Interviewer: The target is Cys-tRNA(Pro)/Cys-tRNA(Cys) deacylase from the Terrabacteria group.

Target sequence: MAKKKRDRGRSGAAGQKPGAAATPALQVLEQAGVPFTEVEYEHAAHMEHGYALDSAQALGLDPATVFKTLLAEVDGKPVVAVVPANAMLNLKALAKAAGGKKGSMMDPAAAERRTGYVTGGISPLGQKITSPTFIDESARELEYMLVSGGKRTLSVKLAPADLVRVAPQGKFAAVADFSRHF

Starting minibinder: MSLFDKLPKMSYKELVKLAKELLPEEIYEEAKEIAFGPPEGKEFFIKELIILLKAAIKIKEEEEKQ

Modelled complex:
Amino acid sequence: MAKKKRDRGRSGAAGQKPGAAATPALQVLEQAGVPFTEVEYEHAAHMEHGYALDSAQALGLDPATVFKTLLAEVDGKPVVAVVPANAMLNLKALAKAAGGKKGSMMDPAAAERRTGYVTGGISPLGQKITSPTFIDESARELEYMLVSGGKRTLSVKLAPADLVRVAPQGKFAAVADFSRHF
Amino acid sequence: MSLFDKLPKMSYKELVKLAKELLPEEIYEEAKEIAFGPPEGKEFFIKELIILLKAAIKIKEEEEKQ
């Protein structure tokens, strides 16, 4: 069967991943057979709510489907939290969900070294060194969510159940703080 | 030169150390979270720390002139 017969009508013969430099996150999703859509952004010079949230609004996507990936520590042990981009992380709730007492944000440079990604583009998938992953419970209500695809300008759109299944030690937990906004 | 004037010239590690010493813990945790969201998150974090540190140093210097 010819490769072109399976193309989704995209321009170019290389298919859906121009440059062939798939991020580790995309490789994880492809290897797991998870349905997903790549969403790539072009951004204004200034962002009020961050790349993904402002770009999703400009594209007509529901802001409640946009999630950010944060590196934290609970009692000195790394954990990943995936929370709505328009919320903050509840560090006390994260610590409780992880079975610990004190949560803090990981140093951003250390998070880059640990994950192999740059801040603003950290994916919960394909991190160089993995950590237990807590996805905010609000994601359960969604048919689809957006998380970073491993670059600041790339998101992936996928089902929350698929994300929790393929994320390292993935769990849903109430870890977002909706009382404060960026 | 004053600490105020040194901030833009400090290394990342020096800024983080100073931020831990001078900023309230909650403010520092929130600043770190900001770094994960925006594009150029680490660069934005450095700028945010410098802004916060300038305010903290100014307050301390005015208290010492009392």

Designer: All structures and binding changes here are computed predictions, not measurements.

Interviewer: How does K42P alter the way the binder recognises the target?

Designer: Predicted recognition is about the same, so the starting design stays. In binder helix 4, K42 makes a backbone hydrogen bond to target T119. Proline rests against target A109 and E112 instead, while binder G41 takes up a bond to T119, which may compensate.

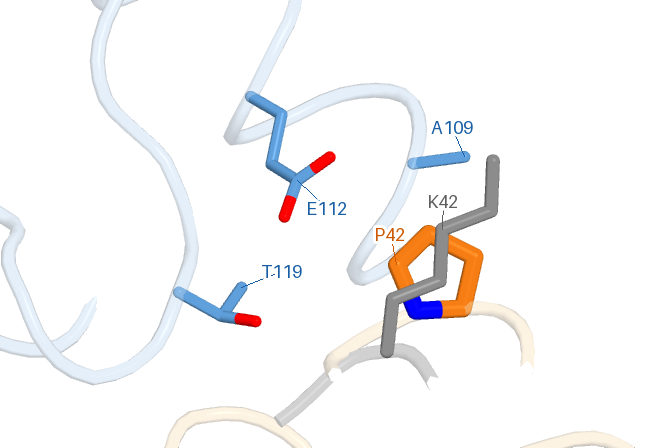
K42P, with the old side chain gray, the new one orange, and target A109, E112 and T119 blue. The close-ups each come from a single predicted structure, whose polar contacts are dashed; the text counts only contacts that most of the models share.

Interviewer: If we make Y12L+E30P, do we lose affinity?

Designer: Yes, predicted affinity falls. Y12, in helix 2, hydrogen-bonds to target D107, and E30, in helix 3, forms a salt bridge with target R180. The variant cannot be placed reliably, but neither new side chain can make those bonds, and proline may also disturb the helix.

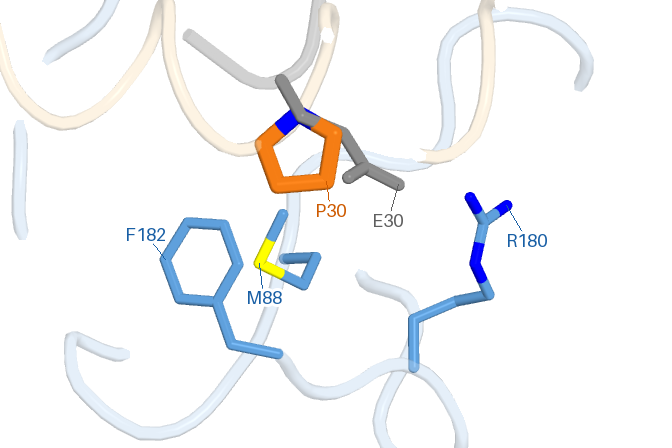
E30P, with target M88, R180 and F182.

Interviewer: Does P39T cost us anything in binding?

Designer: No cost; modelled binding holds, though the mutation is not carried forward. The loop proline lies against target M47 and Y51, whereas threonine only grazes target G50 and G120. Those proline contacts seem dispensable here.

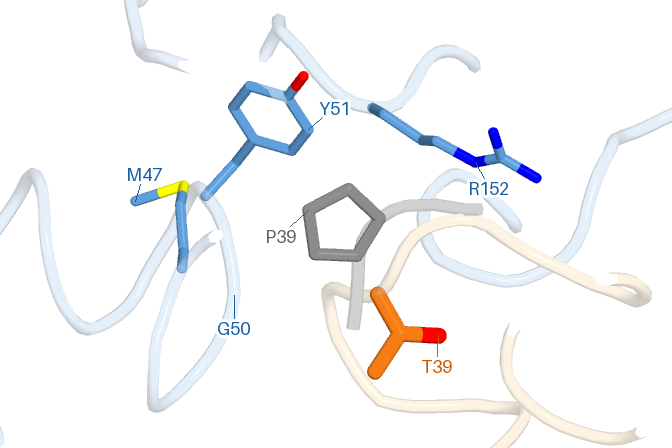
P39T, with target M47, G50, Y51 and R152.

Interviewer: Is F36T predicted to strengthen or weaken binding?

Designer: It is predicted to weaken it. F36, in helix 3, nestles among target L70, L71, M105, P108, A111 and I122, with a backbone hydrogen bond to target G120. No dependable pose emerges with threonine, which is probably too small and polar for this hydrophobic pocket.

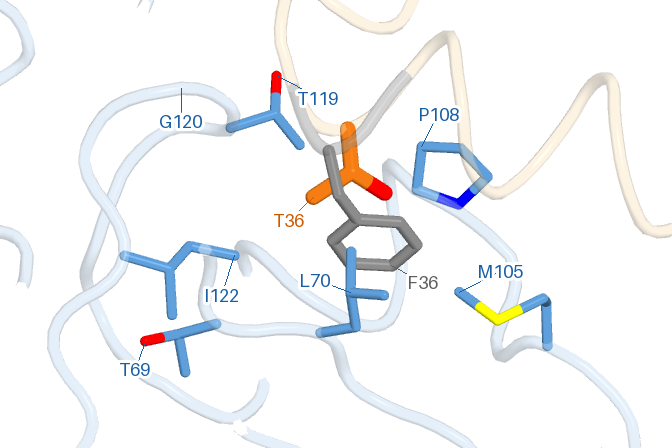
F36T, with target L70, M105, P108, G120 and I122.

Interviewer: Would you tag E25D+E29W as better, worse or a tie?

Designer: Far worse, by prediction. In helix 3, E25 pairs with target K102, while E29 touches target L91 and S104 and hydrogen-bonds to the backbone of target M105. The variant's placement is uncertain. Aspartate may fall short of the lysine, or tryptophan may be too bulky.

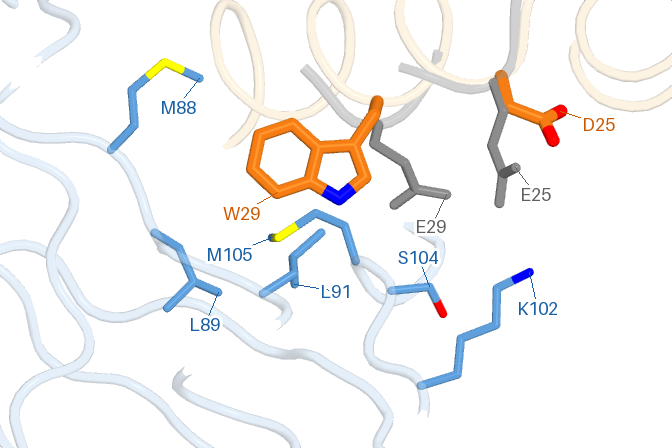
E25D+E29W, with target L91, K102, S104 and M105.

Interviewer: What does E40P do to recognition of the target?

Designer: Predicted recognition improves, making this the best design so far. The loop glutamate only brushes target Y51 and R152, while proline settles against target G120. The gain could come from reshaping the loop or from removing a charge that contributes little.

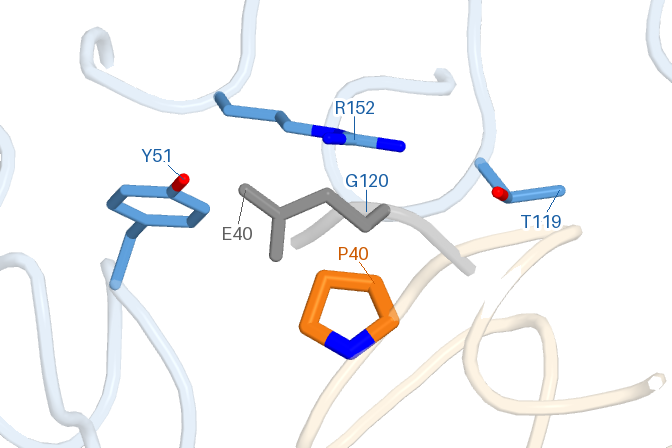
E40P, with target Y51, T119, G120 and R152.

Interviewer: If we add K32P+K42R to that design, do we lose affinity?

Designer: Yes, predicted affinity falls sharply, leaving no trustworthy pose. Binder K32 hydrogen-bonds to the backbone of target M105 and leans on target P108, whereas binder K42 hardly reaches target T119. Proline disrupting helix 3 is the likelier cause, although arginine's effect is not isolated.

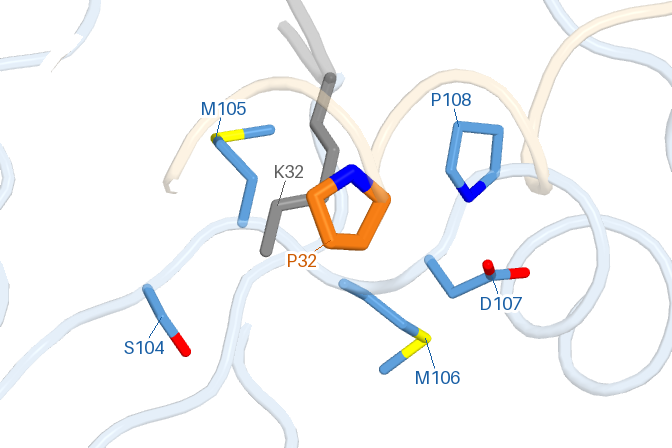
K32P, with target S104, M105, D107 and P108.

Interviewer: Does E33Y cost us any binding?

Designer: Yes, the predicted loss is large. From helix 3, E33 forms a salt bridge with target K68, hydrogen-bonds to the backbone of target L89 and touches target L70, M88 and M105. Tyrosine's contacts are unresolved, but a bulky neutral ring probably suits this site much less than a carboxylate.

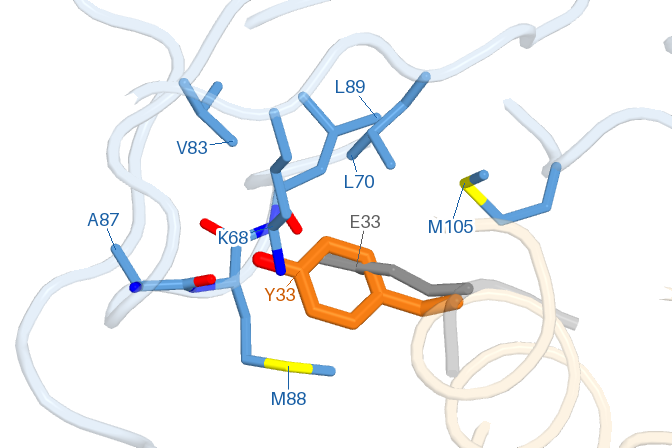
E33Y, with target K68, L70, M88, L89 and M105.

Interviewer: Should we expect E29Y+K32I to strengthen or weaken binding?

Designer: It is expected to weaken it. Both new side chains still lie against the target, but both hydrogen bonds to the backbone of target M105 disappear. Binder Y12 also loses target D107, which binder K20 and Y28 engage instead. Packing may be an inadequate substitute for those backbone bonds.

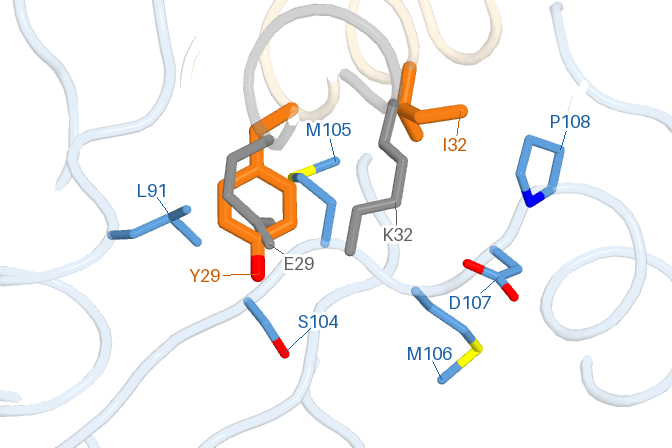
E29Y+K32I, with target L91, S104, M105, D107 and P108.

Interviewer: Better, worse or a tie for K32H+P38Y?

Designer: Much worse in the prediction, with no clear bound arrangement. Histidine may not reach the backbone of target M105 as lysine does. In the binder loop, P38 only skims target A85 and F182, and tyrosine might be hard to accommodate there. Either mutation could be responsible.

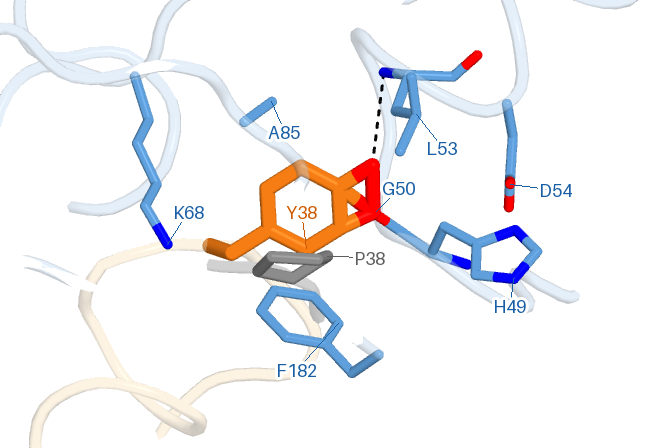
P38Y, with target H49, G50, A85 and F182.

Interviewer: How does F36W change recognition?

Designer: Predicted recognition worsens greatly, and the binder has no reliable placement. Phenylalanine fits the pocket around target L70, L71 and I122, which tryptophan probably overfills. Taken with threonine, this suggests that size matters as well as hydrophobicity.

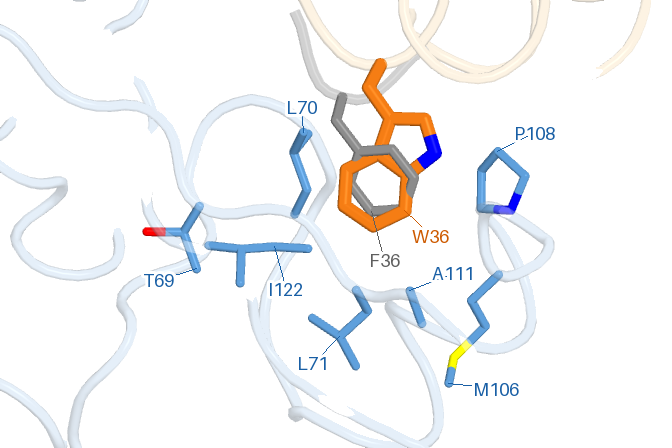
F36W, with target L70, L71, P108, A111 and I122.

Interviewer: Do we lose affinity with E29N+P38S?

Designer: No, predicted affinity rises greatly, and both mutations join E40P in the best design so far. N29 keeps glutamate's contacts with target L91 and S104 and its bond to the backbone of target M105, and now packs against that methionine too. S38 trades proline's faint contacts for a backbone hydrogen bond to target T119. A compact amide and a freer loop may both help, but their effects are not separated.

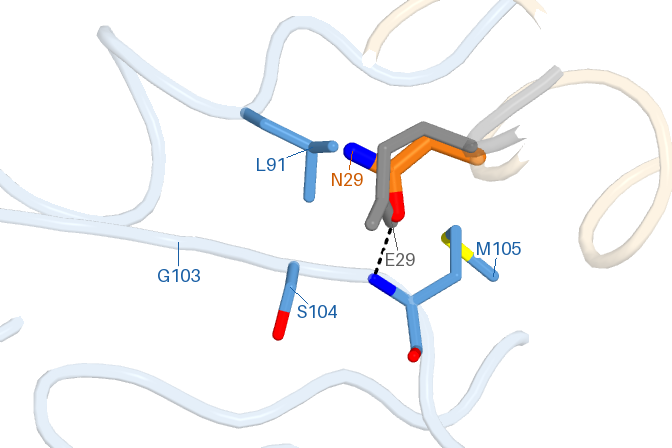
E29N, with target L91, G103, S104 and M105.

Interviewer: Is there a binding cost to F36M+K42P?

Designer: Yes, modelled binding drops. M36 keeps most of phenylalanine's pocket contacts, exchanging target P108 for M106. P42 meets target E112, where lysine only grazes target A109, and binder E26 gains a salt bridge to target R180. These contacts do not explain the loss.

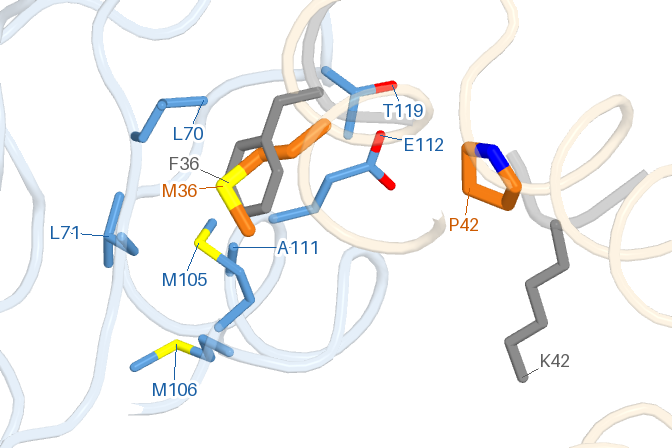
F36M+K42P, with target L70, L71, M106, A111 and E112.

Interviewer: Is F36L+F45L predicted to strengthen or weaken binding?

Designer: Neither; predicted binding stays about the same, and the pair is not kept. L36 retains only target L70, P108 and the backbone bond to G120. In helix 4, L45 touches target P108 as phenylalanine does. New contacts from binder I34 to target F182, and binder P39 to target Y51 and R152, may offset the emptier pocket.

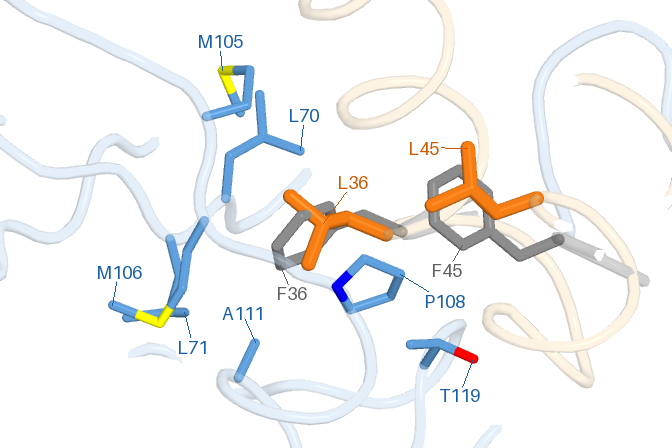
F36L+F45L, with target L70, L71, M105 and P108.

Interviewer: Which tag fits F36M+P40G: better, worse or tie?

Designer: Better, by prediction, and both mutations are kept. M36 again exchanges target P108 for M106. G40 gives up proline's contacts, now with target V118 and R152, but binder P39 gains packing and a backbone hydrogen bond with that arginine. Glycine may let the loop settle differently. Since methionine makes the same contacts alongside K42P, the partner mutation probably explains the opposite outcomes.

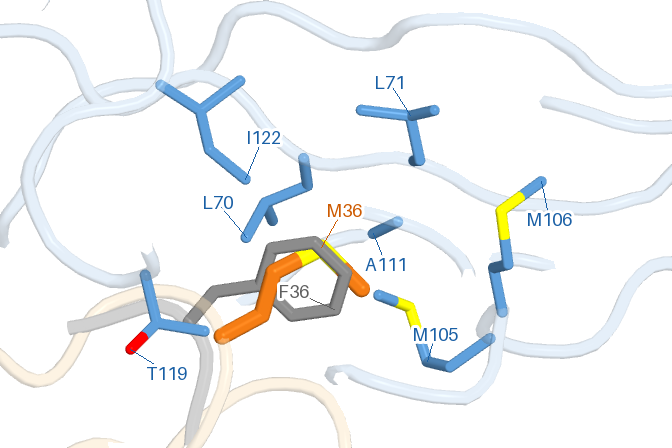
F36M, with target L70, L71, M105, M106, A111 and I122.

Interviewer: Which design is best overall?

Designer: The one carrying E29N+F36M+P38S+P40G, predicted to bind far better than the start, with a confidently modelled interface.

Final sequence: MSLFDKLPKMSYKELVKLAKELLPEEIYNEAKEIAMGSPGGKEFFIKELIILLKAAIKIKEEEEKQ

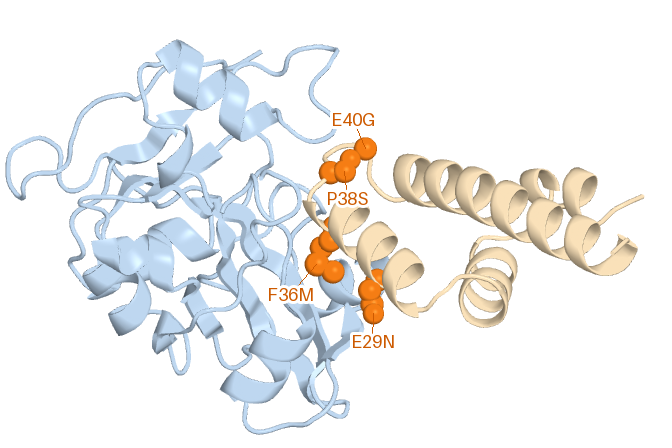
The final complex, with the target pale blue, the binder pale orange and side chains that differ from the start as orange spheres.

Interviewer: What does this target want from a binder?

Designer: The predictions favor an interface carried by binder helix 3. That means glutamate at position 33, facing target K68, and a medium-sized hydrophobic side chain at 36, where phenylalanine, methionine or leucine can serve depending on the accompanying mutations. At 29 and 32, they favor polar side chains that hydrogen-bond to the backbone of target M105, as asparagine and lysine do.

Around that core, the best design keeps binder Y12, E25 and E30 paired with target D107, K102 and R180, respectively, though none is tested alone. Its loop, with serine at 38 and glycine at 40, hydrogen-bonds to target E48, T119 and R152.

The predictions disfavor threonine or tryptophan at binder position 36 and tyrosine at 33. Less certainly, because those mutations come in pairs, they also argue against large aromatics at 29 and proline within helix 3.